# A minibinder against an acyl-CoA thioester hydrolase

The target was an acyl-CoA thioester hydrolase from Spongiibacteraceae.

Target sequence: MAQKPDPRLLQAETYPFTLNIDTQFGDMDAYAHLNNLAIAGFYESARARMQLHISGRNDFFKADSADKILLIEVRLQYLAEGHYPEPVEVRTGIGHIGNSSYRLHQALFQQDRCIGLCEAVMIYTLHGKPTTIPHDIRQQLESQRIVNFESNPMVSD

Starting binder sequence: SDDGEVEGTVTLRFKLPPVDDGGDFKLKMKEEVDADDPDEARVDRSVVEYLMSKLQRNAALLADAN

The predicted pose of the binder on its target:
Amino acid sequence: MAQKPDPRLLQAETYPFTLNIDTQFGDMDAYAHLNNLAIAGFYESARARMQLHISGRNDFFKADSADKILLIEVRLQYLAEGHYPEPVEVRTGIGHIGNSSYRLHQALFQQDRCIGLCEAVMIYTLHGKPTTIPHDIRQQLESQRIVNFESNPMVSD
Amino acid sequence: SDDGEVEGTVTLRFKLPPVDDGGDFKLKMKEEVDADDPDEARVDRSVVEYLMSKLQRNAALLADAN
Repeated sequence: MAQKPDPRLLQAETYPFTLNIDTQFGDMDAYAHLNNLAIAGFYESARARMQLHISGRNDFFKADSADKILLIEVRLQYLAEGHYPEPVEVRTGIGHIGNSSYRLHQALFQQDRCIGLCEAVMIYTLHGKPTTIPHDIRQQLESQRIVNFESNPMVSD
Repeated sequence: SDDGEVEGTVTLRFKLPPVDDGGDFKLKMKEEVDADDPDEARVDRSVVEYLMSKLQRNAALLADAN
């Protein structure tokens, strides 16, 4: 039996951070649906935008940056097909925050319908080593938590 | 798929093991396919390959620092 997502994750108001993306012609597959790789890219763009938001830094993605936030786990659920040319909305919020890592919850909406979900785990590193999340970044992560969840599972690290 | 009752749910999970006291980072691929309609849910290999490549690069960066 397929495990159904928690219904609260399907609600846009669960997520405080929003990115609207105009779909492109190249996002279509041969059957006029948004292709699954394009969909994975929408989540990635939203994670990158949130990373800029929580850090307040434009240099976070430069190759010579001493600290980096790296993706170490991703889970995607494709719930319904999306279509070009309608825009999509990626909603993002923070779940569990560990010492050096944090979990993001994302939902993809089109025309007010949740068409997919993504969970990601990010790890903060300094000189490539997992390192305690700086206080200012942690405060920003706390301000972007998913709502209506009292506690989140601990992520070991 | 139609009004949300027929869903092609594909769960892909890629996880790096946590750093431990001398253990190696190994990329663990867990591919889970959940489908309520067997004709709808399929793993998109291009998505898996893209994510695996990204996670493998991150694993290499972490291993080099340790």

All structures and binding outcomes here were computed predictions, and none was measured.

## The first strand and the helix

The first candidate, G4D+F14L+D44M, ranked higher than the starting design and became the parent sequence. In the binder's first strand, Phe14 had only grazed the target, whereas Leu14 lay against target Ile72 and formed a backbone hydrogen bond with it. In the helix, Met44 exchanged the aspartate's hydrogen bond to target Asn36 for contact with target Tyr78. Loop residue Asp4 found no lasting partner. Better nonpolar fit was a plausible cause, though no replacement was tested alone.

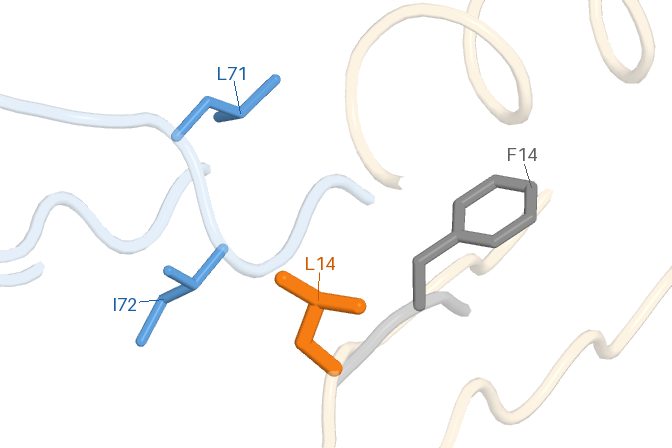
F14L near target Leu71 and Ile72, with the old binder overlaid on the new pose, the old side chain gray, the new one orange and target residues blue. In every panel, a dashed line is a polar contact in that particular model; the text counts only contacts that most of the models share.

R13H+D36G+L61I+L62Y came out behind in the prediction and could not be placed reliably on the target. In the parent sequence, Arg13 had formed a salt bridge with target Glu73, and Leu62 had rested against target Leu70 and Pro130; positions 36 and 61 were peripheral. A largely neutral histidine might have weakened the charge pairing, or tyrosine might have crowded the leucine's site.

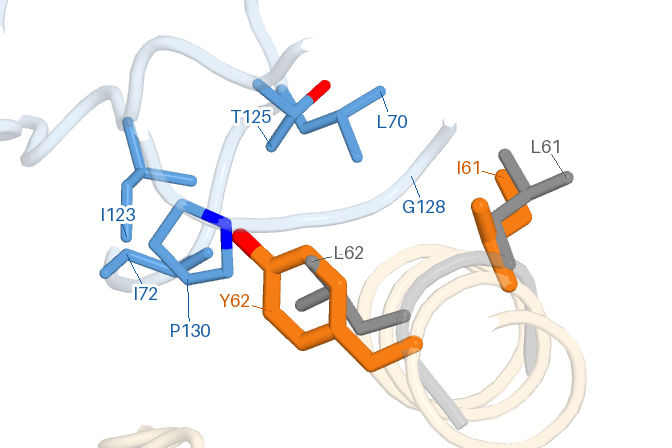
L62Y and L61I near target Leu70, Gly128 and Pro130.

D34S+V47L+Y50I+L51A was predicted to be very damaging, and its binding mode was uncertain. The binder's Val47, Tyr50 and Leu51 had met target Asn36, Leu37 and Val74, respectively. Tyr50 had also hydrogen-bonded to target Glu44, and Asp34, in the second strand, to the backbone of target Met1 and Ala2. Isoleucine could not supply the tyrosine's bond, and alanine probably left a gap.

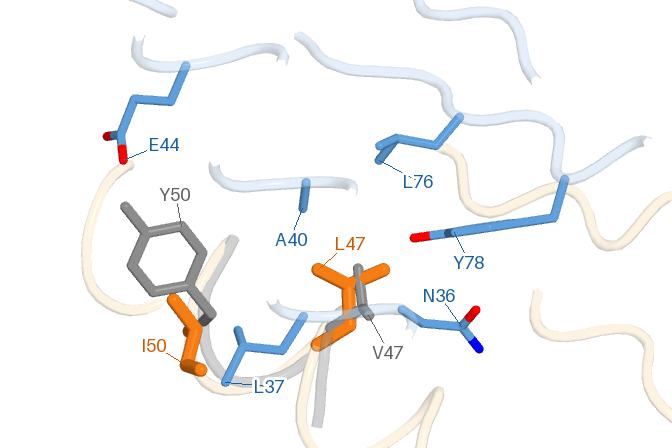
V47L and Y50I near target Asn36, Leu37 and Glu44.

V10W+D36S+S46F+L51I ranked far lower, also without a trustworthy pose. Binder Val10 had shared a backbone hydrogen bond with target Leu76, while Asp36 and Ser46 had hardly been involved. A bulky tryptophan might have disturbed the strand pairing, or isoleucine might have fitted target Val74 less well than Leu51 had.

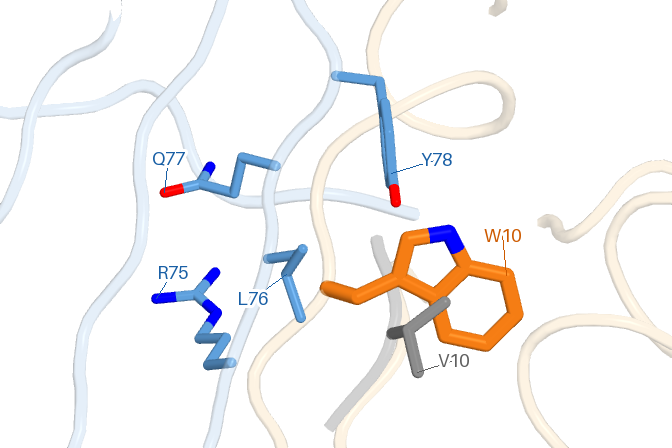
V10W near target Arg75, Leu76 and Gln77, with the candidate overlaid on the parent's pose.

L16F+N58D was expected to reduce affinity and gave no dependable complex. The binder's loop residue Leu16 had made only slight contact, but Asn58 had touched target Leu70 and hydrogen-bonded to the backbone of target Leu71. Aspartate lacks the amide's donor group and would bring charge beside these leucines, a possible reason for the decline.

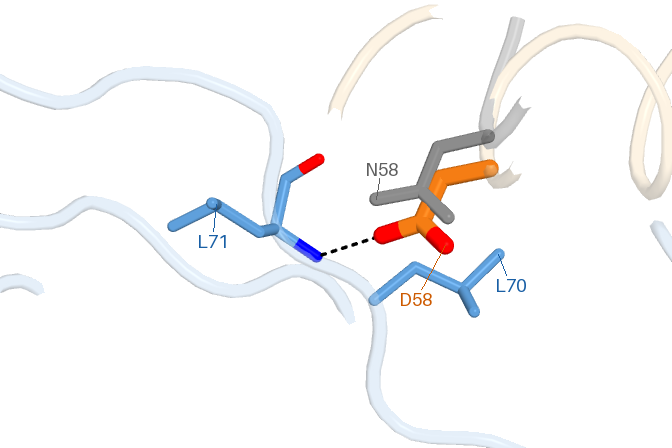
N58D beside target Leu70 and Leu71.

## Along the strand edge and around target Glu44

E7I was predicted to be advantageous and was carried forward. Binder Glu7 had merely brushed target Tyr78. Ile7 formed a backbone hydrogen bond with that residue and nestled against target Tyr78, Leu79 and Ala80. Isoleucine is nonpolar and favors strands, so it probably both covered this surface and steadied the pairing.

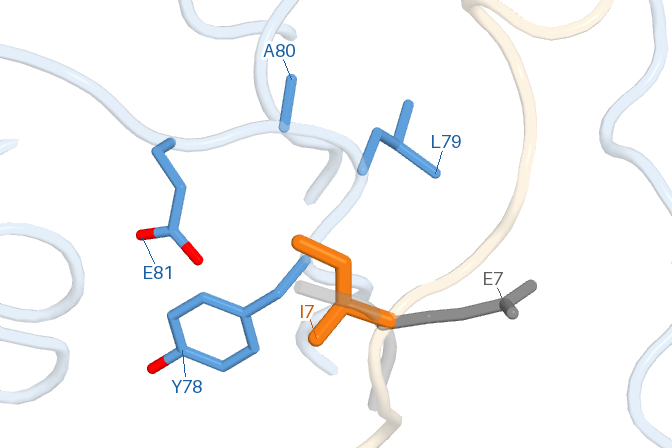
E7I beside target Tyr78, Leu79 and Ala80.

Y50H was predicted to be tolerated, ranking about level, and the parent sequence stayed unchanged. Binder His50 kept the contact with target Leu37 but lacked the tyrosine's hydrogen bond to target Glu44, suggesting that this bond was dispensable.

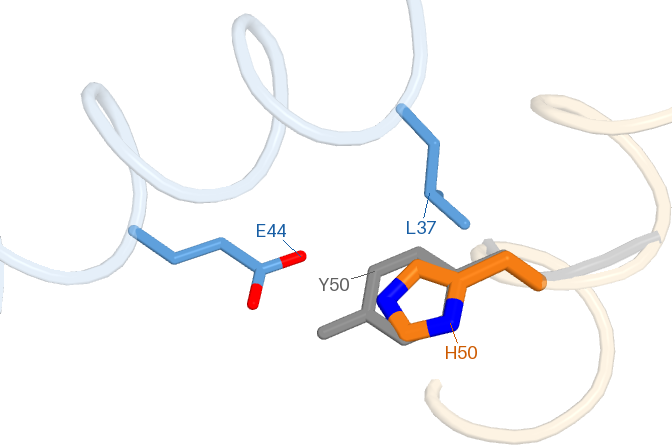
Y50H beside target Leu37 and Glu44.

L14Y came out far behind in the prediction. Binder Tyr14 retained the backbone hydrogen bond to target Ile72 but lost the leucine's close fit against it, and binder Ala65 lost its backbone bond to target Lys129. Together with the earlier phenylalanine's scant contact, this suggested that an aromatic ring suited the site poorly.

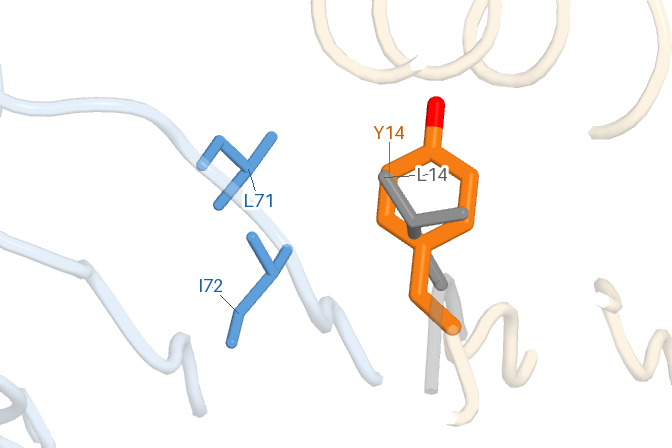
L14Y beside target Leu71 and Ile72.

M44I+L62R ranked far lower, and its position on the target was unresolved. Binder Met44 had reached target Tyr78, and Leu62 had covered target Leu70 and Pro130. The shorter, branched isoleucine may have fallen short, while arginine would have put a charge on a nonpolar patch.

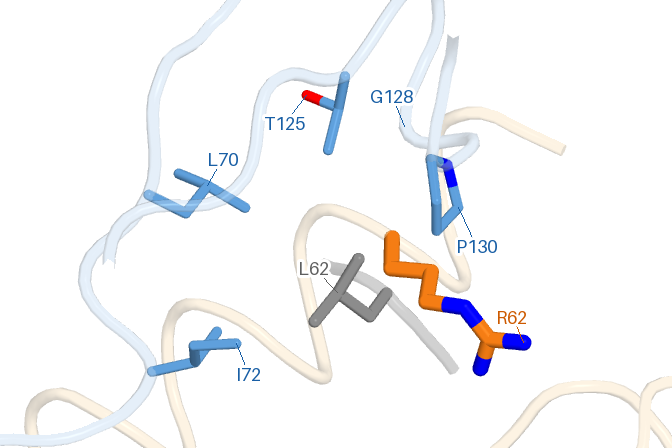
L62R near target Leu70 and Pro130, with the candidate overlaid on the parent's pose.

S1H+L16K+Y50H+A65G was predicted to be very harmful. Binder His50 did hydrogen-bond to target Glu44 here, and His1 made no persistent contact. Lys16 lost the leucine's contact with target Ile123. Gly65 gave up the alanine's contact with target Gly128 and backbone bond to target Lys129, and binder Asn66 lost its bond to target Gly128. Flexible glycine may have frayed the helix end, outweighing a new contact between binder Leu61 and target Leu70.

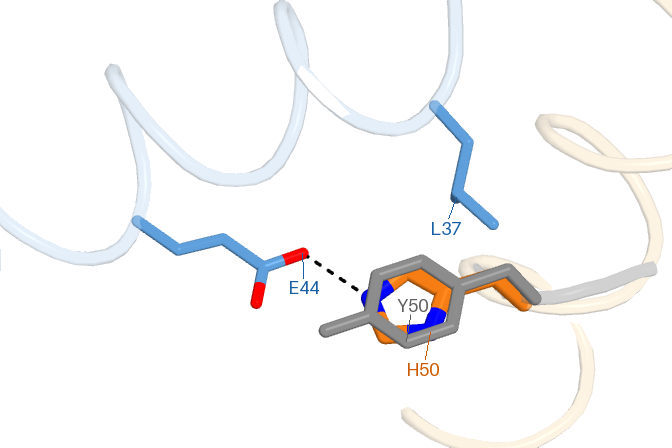
Y50H with target Leu37 and Glu44.

## The start and middle of the helix

E32T+V43S+M44A was expected to reduce affinity greatly. Binder Ser43 hydrogen-bonded to target Asn36, which the valine had simply touched, but Ala44 no longer reached target Tyr78. Position 32 stayed free of the target, and binder Thr9 lost target Arg75 while Val6 gained target Pro5. The new polar bond apparently could not compensate for the lost nonpolar contact.

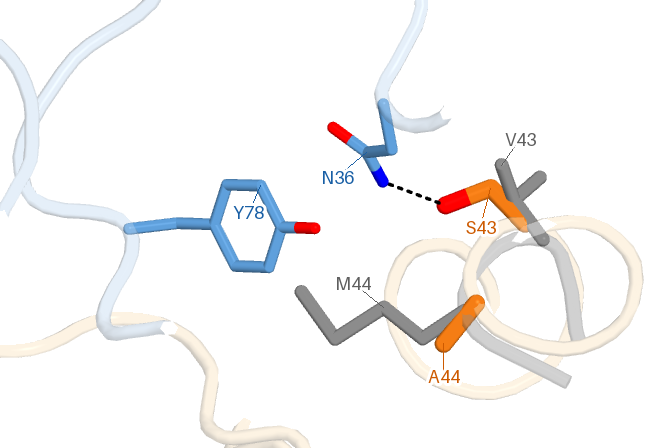
V43S and M44A near target Asn36 and Tyr78.

G8A+K15R+D39E+Y50H came out ahead in the prediction and became the parent sequence. Binder Ala8 preserved the glycine's backbone bond to target Tyr78, while positions 15 and 39 still had no stable partners. His50 met target Leu37 and Glu44, hydrogen-bonding to the latter, and Met44 added contact with target Asn36. Because Y50H alone had been neutral, the gain probably involved the other replacements, perhaps through alanine stiffening the strand.

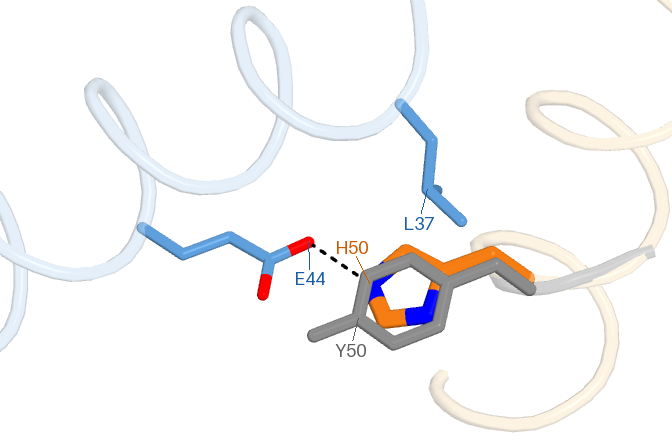
Y50H next to target Leu37 and Glu44.

K26G+S46P+L51H ranked lower. Binder position 26 remained uninvolved, and Pro46, like the serine, only skimmed target Leu37. His51 still touched target Val74 and gained a hydrogen bond to target Glu44, but burying a polar ring in place of leucine may have cost more than that bond returned.

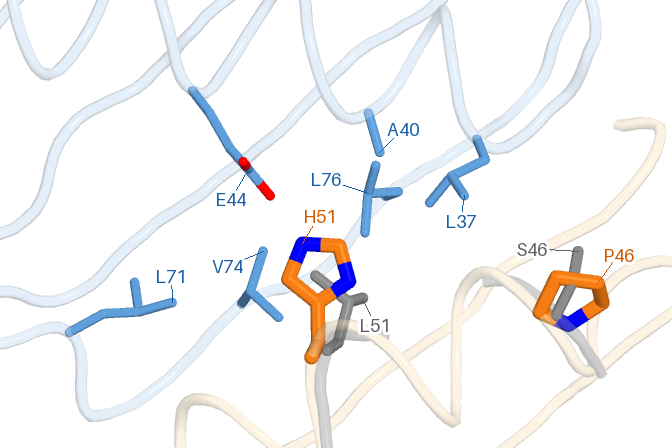
L51H and S46P near target Leu37, Glu44 and Val74.

D36R+S46P was predicted to be helpful and was adopted. In a binder loop, Arg36 lost the aspartate's faint contact with target Met1, and Pro46 remained marginal to target Leu37. The contacts did not explain the gain, though it made proline a less likely cause of the preceding decline.

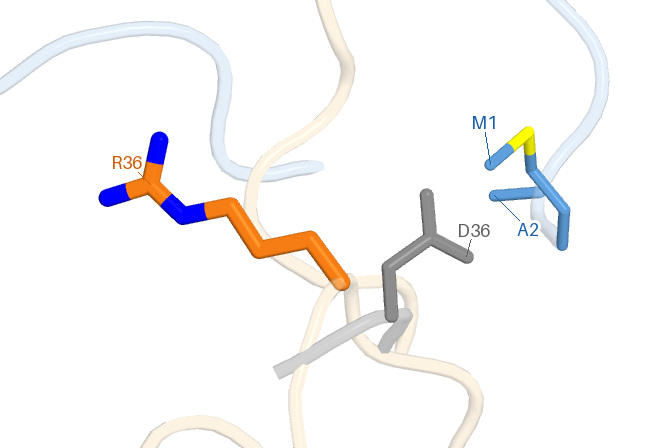
D36R near target Met1 and Ala2.

## The loops and the helix face

V6Y+L14H+L55Y+L62Q was predicted to be strongly damaging. Binder Tyr6 lost target Leu79, His14 lost the backbone bond to target Ile72, and Gln62 lost target Pro130. Tyr55 kept the leucine's contacts and added hydrogen bonds to the backbone of target Ile72 and Glu73, but the bonds from binder Asn58 and Ala65 disappeared. Target Glu81 gained a salt bridge with binder Arg36, yet also lay near the like charge of binder Glu40. The new polar contacts seemed a poor exchange for those lost.

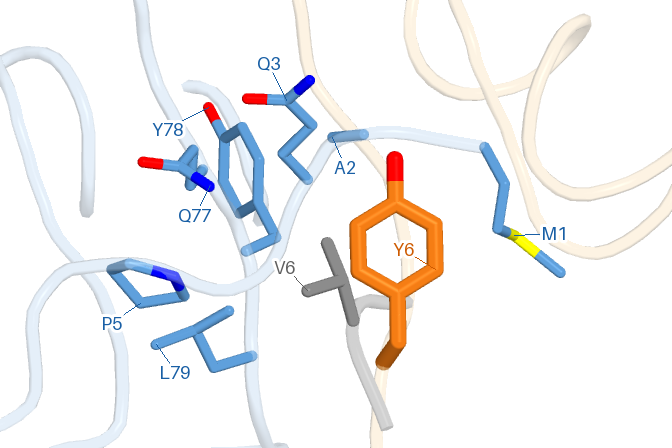
V6Y near target Ala2, Pro5 and Leu79.

D2Q+L16W+V47W+H50K came out far behind in the prediction. Binder Gln2 made little contact, while Trp16 reached target Ile123 and Pro130, and Trp47 extended from target Asn36 to Leu37. However, Lys50 lost the histidine's bond to target Glu44, and binder Met44, Leu51 and Lys54 lost close contact with target Asn36, Val74 and Glu44, respectively. The large rings may have wedged the helix away.

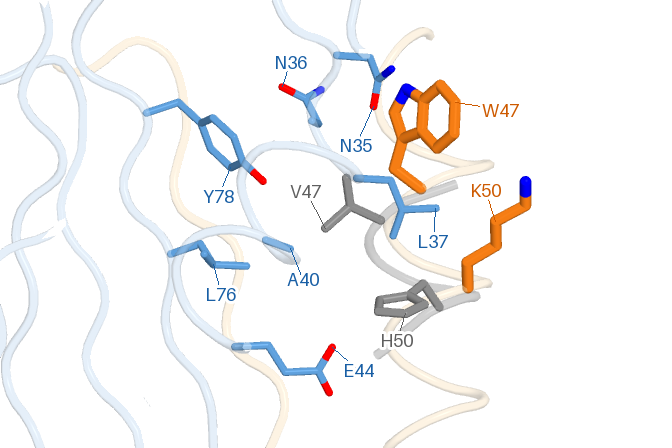
V47W and H50K near target Asn36, Leu37 and Glu44.

## The whole interface

The best design was the D36R+S46P candidate, which also carried G4D+F14L+D44M, E7I and G8A+K15R+D39E+Y50H. It ranked far above the start, with a confidently predicted interface.

Final binder sequence: SDDDEVIATVTLRLRLPPVDDGGDFKLKMKEEVDARDPEEARVMRPVVEHLMSKLQRNAALLADAN

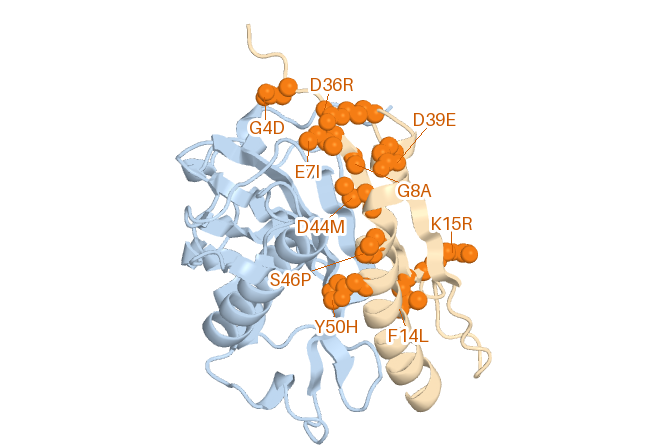
The final complex, with the target pale blue, the binder pale orange and side chains that differ from the start as orange spheres.

The predictions favored a binder strand paired with the target's strand edge from Ile72 to Tyr78, through backbone bonds at binder positions 7, 8, 10, 12 and 14. Single replacements gave the clearest preferences: isoleucine over glutamate at 7, and leucine over tyrosine at 14.

Along the binder helix, the favored design offered methionine at 44 to target Tyr78, valine at 47 to target Asn36, and leucines at 51, 55 and 62 to target Val74, Leu71/Ile72 and Leu70/Pro130. Either histidine or tyrosine served at 50, near Lys54, which formed a salt bridge with target Glu44. Binder Asp34, Asn58, Ala65 and Asn66 bonded to the target's backbone.

The predictions disfavored shortening binder Met44, making its interface leucines polar, crowding positions 10, 16 or 47 with large rings, and putting glycine at 65, although this evidence came from combined replacements. Extra hydrogen bonds did not rescue candidates that gave up nonpolar fit.